Edits to a minibinder against the methyltransferase TrmO

The target is tRNA (N6-threonylcarbamoyladenosine(37)-N6)-methyltransferase TrmO from Gammaproteobacteria.

Target sequence: MIDKTDSLLKIIGVVHSSLKTTQDPPVQGKHKMQEATLEIFPEYCLGLTGMQDMKQLVVLYWLHRADREVLRVYPGGDRNKEMIGVFRNRSPLRPNPIGISRVELLEVGVNDLHVRGLDAIDGTPIIDLKSPISNTGG

Starting binder sequence: MSEEEIERLFEKGERNRELIIRLAAYLAYQIQVGKEPEARLAARLVRKYSKQIRRVKSDPEARRRLREAAREVRAEGGAPVIRELAREYLGR

Folding the sequences together gives this model.
């Protein structure tokens, strides 16, 4: 039996960006050129070993404003449709509101990473960083 | 170089921002390269001196100099850089 406290996420850092609020609708191309700094907290800095050789990375971040009790949503917010489960949907309203972006890695600094293409706003908590993998279909 | 010598360099850096910048770049380099024992020592020191390093990173001019210092360490290597700092600031 897994104790729920043994499953707690560790926030490893924070996003620094000029984006202060979520743009709606997204400006095409602007997020792709948007630069941000990923601050990595000192206790996790050994995780940065070898990252200077990477060209891209996947950022997992936390959408802390989401209602985590929601399990069903109206597709596209359309109340004329039947609700669907959040796992059939990409809504941020879900038990674990994880955002995910593949970004360009521009530079590894001192306990931080300079990236391009991140749509997360300033102050967004970082959950994890991963090397990208090739998806061959699915 | 010993942990004590690097700690003395950080003490000299209390009044010398350029020294903190070069130390931070050195430590980041050792973490990126990942060779032991330097990588673990660097991680420990980055944690210990995180307030000083964060203060440098909060200033845009210092941040730009930090990027330049990082490139210099990559070009020269960690050992020559830290040896030069010890010679310059500790009389070694």

All structures and outcomes described here are computed predictions, and none comes from an experiment.

Step 1 applies Q32E/A39E/I53E to the starting binder and is predicted to destabilize the complex greatly. Binder Q32 originally shares a backbone hydrogen bond with target G50 and rests against V108, while binder A39 and I53 graze target L46 and V110. The variant cannot be placed reliably, possibly because carboxylates suit these nonpolar neighbours poorly. The starting design remains the running best.

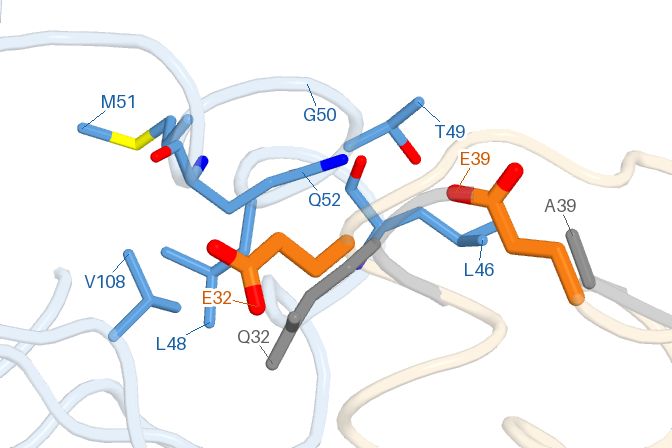
Q32E and A39E laid onto the earlier pose near target L46, G50 and V108, with old side chains gray, new ones orange and target residues blue. Each close-up shows one of several predicted models, with close polar atoms joined by dashes; the text counts only contacts that most of the models share.

Step 2, Q32N/R47K/K57H, is expected to give a stronger binder. The shorter amide of N32 keeps the backbone bond to target G50 and adds hydrogen bonds to the main chain of G50, M51 and Q52. Binder H57 still bonds to the target V110 backbone, exchanges the salt bridge with D112 for a hydrogen bond, and lies against V110, N111 and D112. Binder K47 retains target P42 but loses E43. The closer fit at 32 and 57 plausibly explains the gain, although no edit is isolated. All three enter the running best.

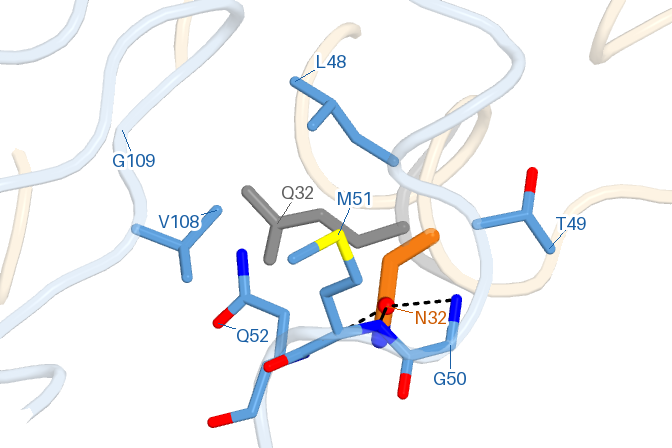
Q32N beside target G50, M51 and Q52.

Step 3 introduces A28L/N32R, and a much weaker binder is expected. In the running best, A28 sits against target V110 and N32 bonds to the target backbone from G50 to Q52. No dependable pose emerges for the variant, which suggests that the larger side chains crowd this region.

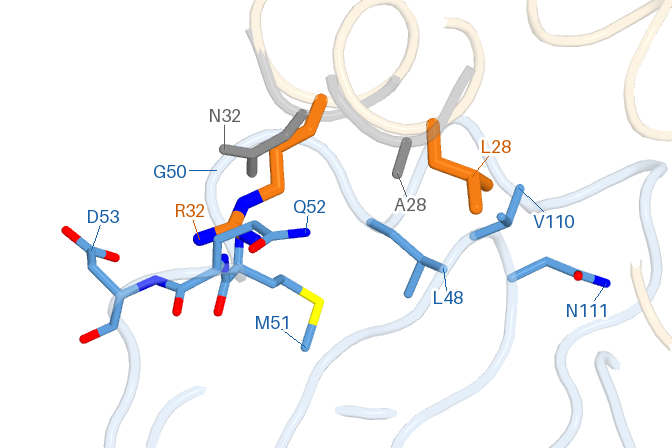
N32R and A28L laid onto the earlier pose near target G50, Q52 and V110.

In step 4, N32Y/A43S/R54G is predicted to destabilize the complex severely. The edits remove the hydrogen-bonding amide at 32, make the contact with target L46 polar, and delete a salt bridge to target E39. Glycine may also loosen the binder's third helix. With the variant's position uncertain, these effects cannot be separated.

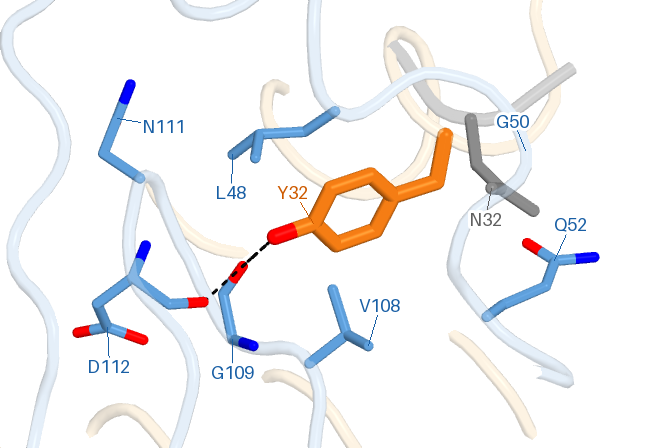
N32Y with target G50, Q52 and V108.

Step 5 makes K47L/R67N, which is expected to weaken binding markedly. Binder K47 leans on target P42, whereas leucine only brushes P42 and E43. Binder R67 forms a salt bridge with target E107, whereas asparagine finds no lasting partner. Loss of that charge pair is a likely contributor.

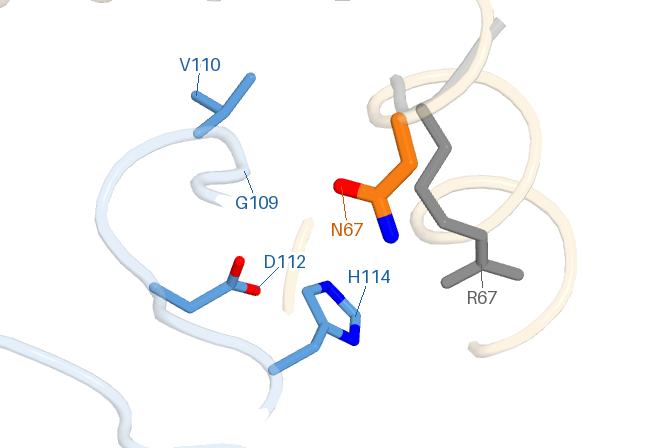
R67N near target D112 and H114, with the old binder laid onto the new pose.

For step 6, A28T/H57R, the prediction is a far less stable complex. T28 gains contact with target G109 and a hydrogen bond to the V110 backbone. Binder R57 bonds to target N111 and pairs with D112, but gives up histidine's backbone bond and contact with V110. The new polar contacts apparently do not replace the fit of alanine and histidine.

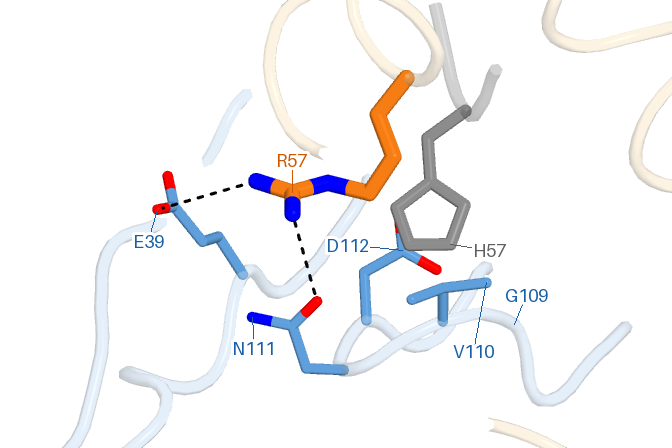
H57R beside target V110, N111 and D112.

Step 7, I31V/K47R/H57L, is expected to yield a much weaker binder. Valine shortens the side chain that meets target C45, and leucine cannot reproduce histidine's hydrogen bonds to target V110 and D112. The variant has no reliable pose. Since the starting design accommodates R47, the other edits seem the likelier causes.

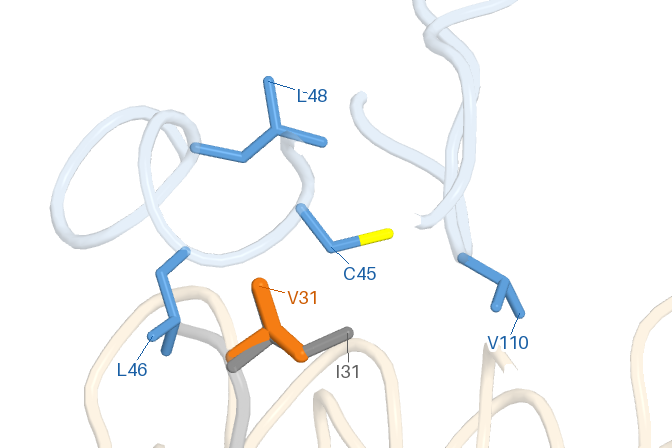
I31V among target C45, L46 and L48.

Step 8 brings in V46N/R63K and is predicted to destabilize the complex. Binder V46 nestles among target P42, C45, V110 and N111, while asparagine offers only a hydrogen bond to N111. Binder K63 loses arginine's salt bridges to target E107 and D112 and its contacts with H114. Gains elsewhere, including a salt bridge from binder R71 to target E107, appear insufficient to compensate.

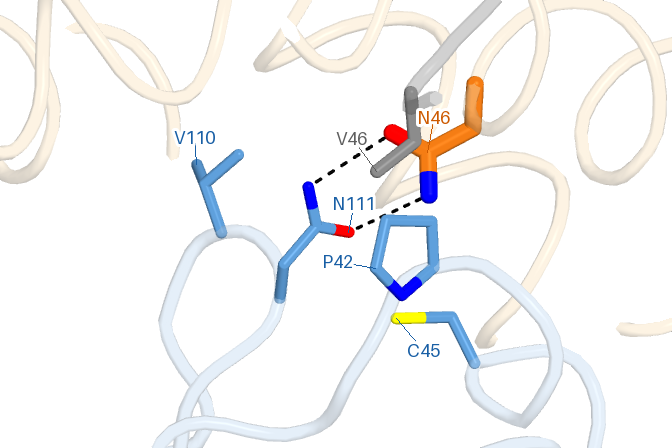
V46N among target P42, C45, V110 and N111.

With N32A/A39Y/H57K in step 9, the expected binder is far weaker. Alanine lacks the amide that bonds to the target backbone around M51, tyrosine adds bulk near target L46, and lysine replaces the ring lying along target V110 to D112. Any of these could matter, as the variant cannot be positioned with confidence.

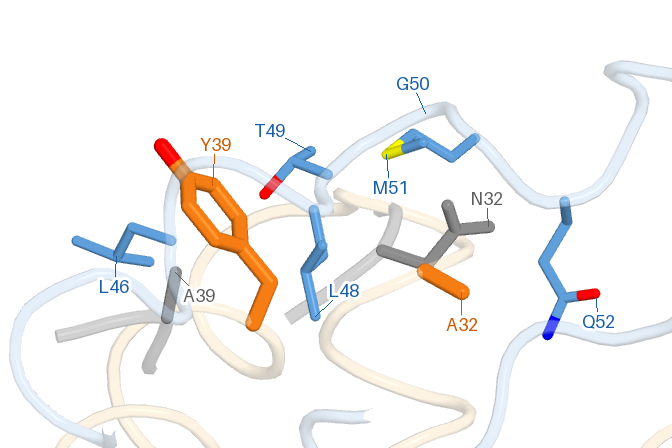
N32A and A39Y near target L46, G50 and Q52.

Step 10 makes L41F/A70I, which is predicted to stabilize the complex. Binder A70 has no persistent target contact, but isoleucine reaches target G109, where the absence of a side chain may leave room for a nonpolar group. Position 41 stays off the interface, though an indirect effect is possible. Binder A28 also gains a backbone hydrogen bond to target Q52, and binder I31 and N32 settle against target L48 and G50, respectively. Both edits join the running best.

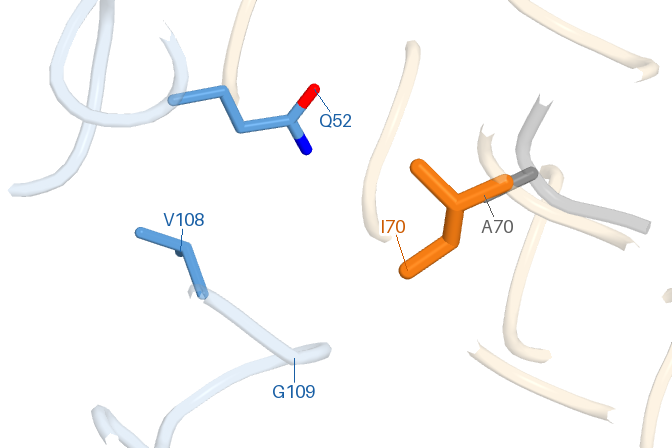
A70I beside target Q52, V108 and G109.

Step 11, N32R/H57K, is predicted to destabilize the complex strongly. R32 keeps the backbone-to-backbone bond with target G50 and touches V108, but loses asparagine's additional main-chain bonds. Binder K57 bonds only to target N111, leaving V110 and D112. This supports the inference that the N32 and H57 pair matters in step 2.

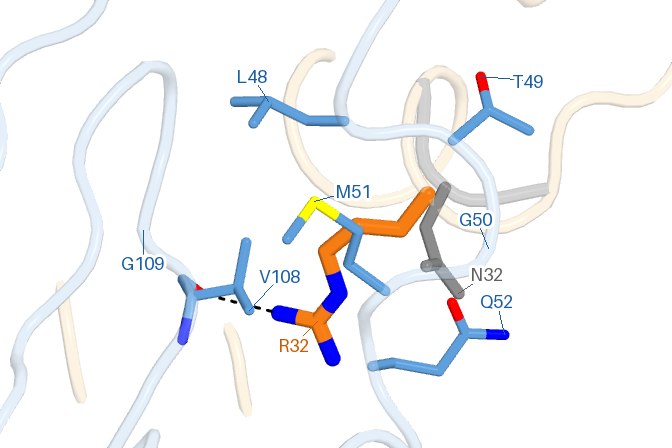
N32R with target G50, M51, Q52 and V108.

Step 12 introduces I31T/A43K, with a much weaker binder expected. In the running best, I31 covers target C45 and L48, and A43 meets target L46. No trustworthy pose is found for the variant, consistent with a nonpolar patch that accepts a hydroxyl or a long charged side chain poorly.

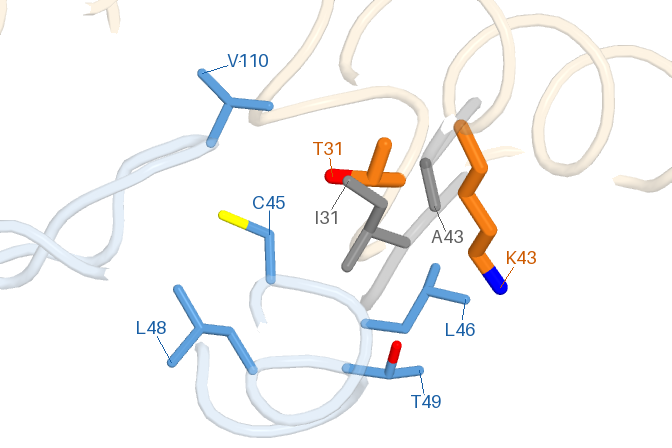
I31T and A43K near target C45, L46 and L48.

In step 13, A24Y/A28T is predicted to make the complex far less stable. Both alanines face target V110, A28 closely and A24 marginally. The variant's placement is unresolved, but larger residues here may hold the binder's second helix away from the target loop.

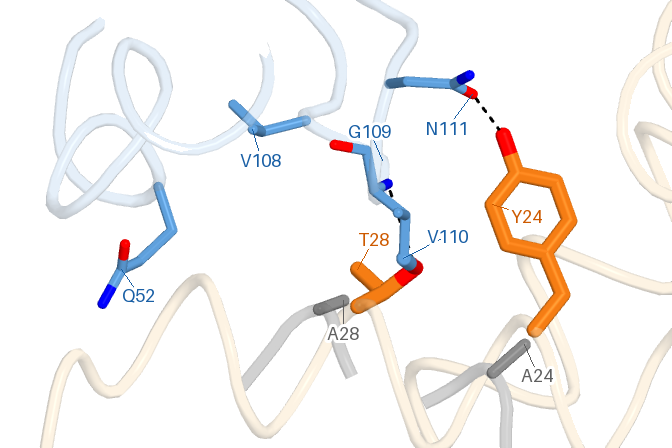
A28T and A24Y near target Q52, G109 and V110.

Step 14, A28K/G34Y, is expected to produce a far weaker binder. K28 touches target G109 and bonds to its backbone, replacing alanine's contacts with Q52 and V110, while binder Y34 makes no sustained contact. Binder I31 leaves target C45 and L48, and binder N32 loses its backbone-to-backbone bond with target G50, suggesting a displaced helix.

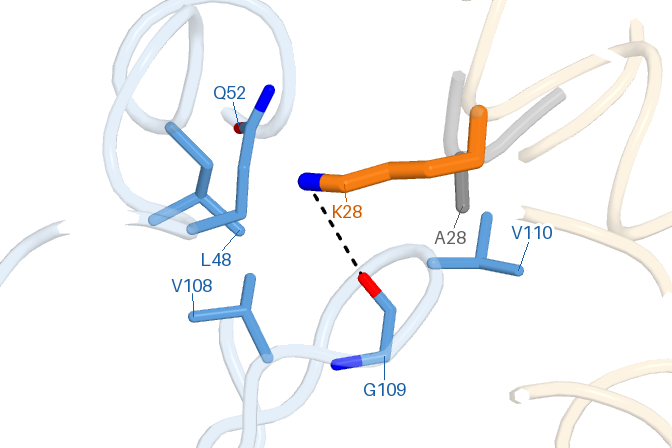
A28K beside target Q52, G109 and V110.

Step 15 applies I53V/I70M and leaves predicted stability essentially unchanged. Valine preserves the contact with target V110, while methionine leaves target G109 and skims Q52 and V108. These positions seem to tolerate some nonpolar variation. The running best keeps both isoleucines.

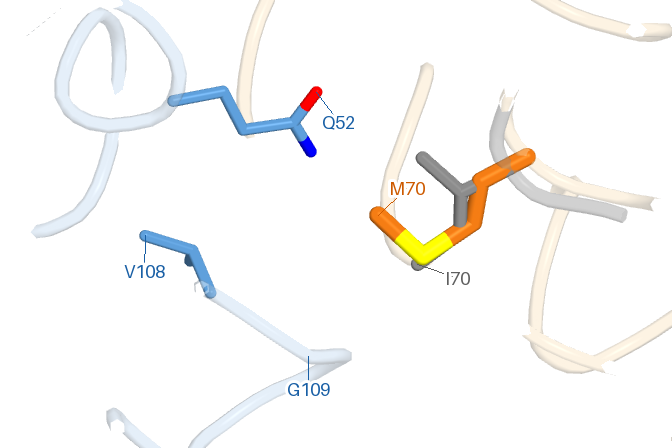
I70M beside target Q52, V108 and G109.

Step 16 makes R63K/L66T, and a large destabilization is predicted. Lysine retains the salt bridge to target D112 but not that to E107, perhaps because arginine's broader charged group spans them better. Binder T66, like leucine, only grazes target V110. The contacts gained by binder A28, I31 and N32 in step 10 also disappear.

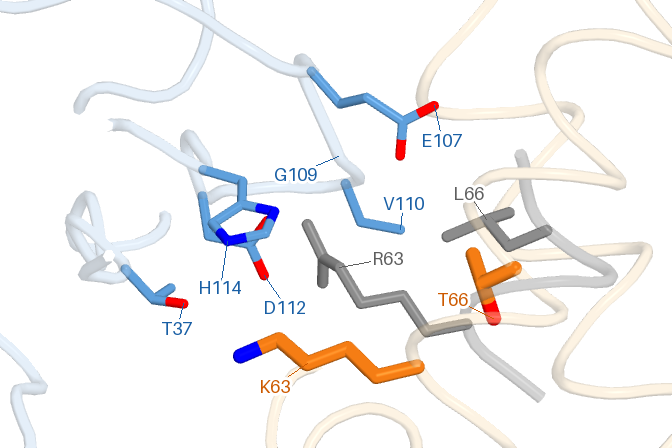
R63K and L66T near target E107, V110 and D112.

From step 17, V33Y/V56I/L66F, comes a binder expected to be much weaker. F66 presses more closely on target G109 and V110, while binder Y33 contacts the target only faintly and I56 has no steady partner. However, binder A28 and N32 lose backbone bonds to target Q52 and G50, and binder I31 leaves target L48. Added bulk may improve local packing at the expense of the second helix's seating.

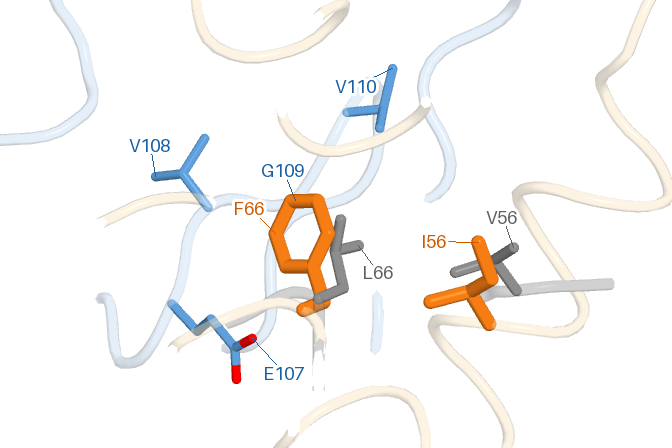
L66F and V56I with target G109 and V110.

Step 18, N32R/R40E/I70R, is predicted to destabilize the complex substantially. R32 bonds to the backbone of target G109 and V110 in place of M51 and Q52. Binder R70 trades contact with target G109 for a bond to the V108 backbone, and position 40 remains peripheral. Binder A28 loses its bond to target Q52 and binder I31 loses target L48, so the new bonds seem to come with a poorer overall fit.

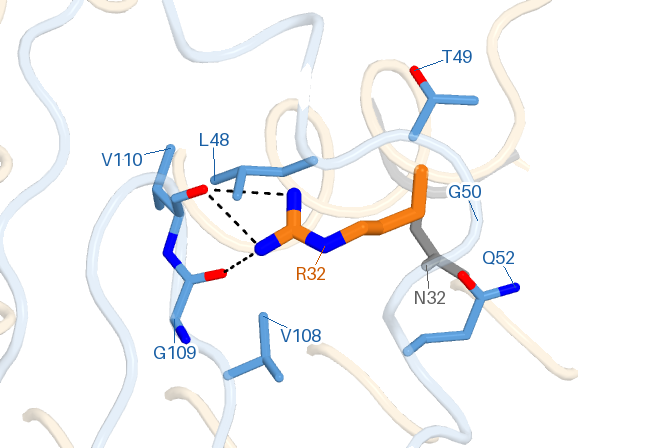
N32R among target L48, Q52, G109 and V110.

In step 19, A24V/I70Q/R74L is expected to give a far weaker binder. V24 gains contact with target V110, and binder Q70 bonds to the target V108 backbone instead of covering G109. Leucine at 74 abandons arginine's contact with target Q52 and salt bridge to D53. These losses, along with the step 10 contacts of binder A28, I31 and N32, probably outweigh the gains.

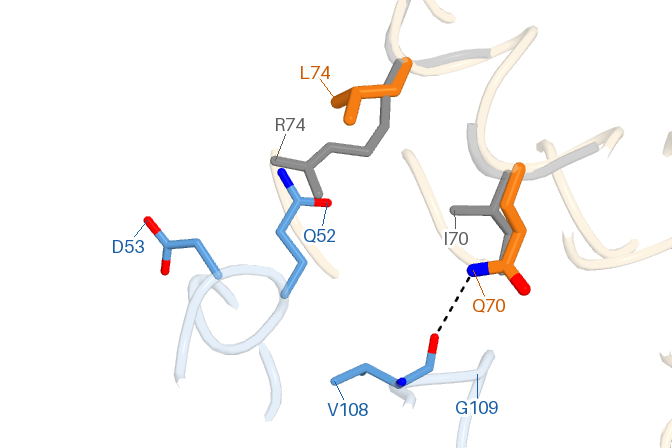
I70Q and R74L near target Q52, D53, V108 and G109.

The overall best design is that of step 10, carrying Q32N/L41F/R47K/K57H/A70I. It is expected to be a much stronger binder than the starting design, and its interface is modelled with confidence.

Final binder sequence: MSEEEIERLFEKGERNRELIIRLAAYLAYQINVGKEPEARFAARLVKKYSKQIRRVHSDPEARRRLREAIREVRAEGGAPVIRELAREYLGR

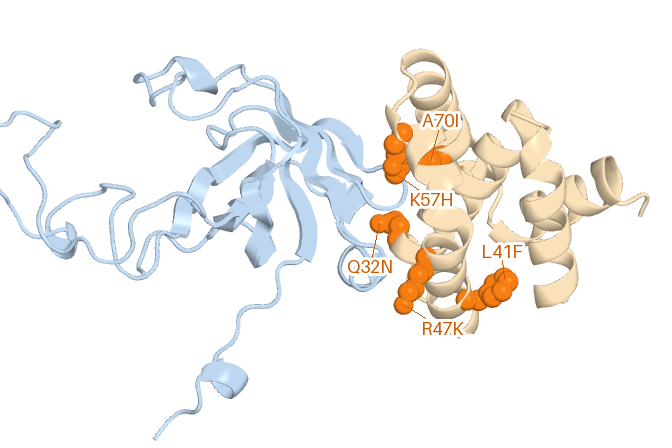
The final complex, with the target pale blue, the binder pale orange and side chains that differ from the start as orange spheres.

The predictions favor a binder that fits closely against target residues C45 to Q52 and the G109 to N111 loop. On the binder's second helix, this means a small A28 against target V110, a nonpolar I31 over target C45 and L48, and the short amide of N32 bonding to the target backbone from G50 to Q52. On the third helix, they favor nonpolar residues at 43, 46 and 53, facing target L46, C45 and V110, and a histidine at 57 that combines packing with hydrogen bonding. A sizeable nonpolar residue suits binder position 70. Around this core, binder arginines 54, 63, 67 and 74 meet the target's acidic E39, E107, D112 and D53.

The predictions disfavor bulk at binder position 28, replacement of N32 or H57, polar residues at the nonpolar contacts, and loss of the arginines, even to lysine at 63. New contacts are a poor trade when the second helix loses its own. Because every step combines edits, these preferences for individual positions remain inferences.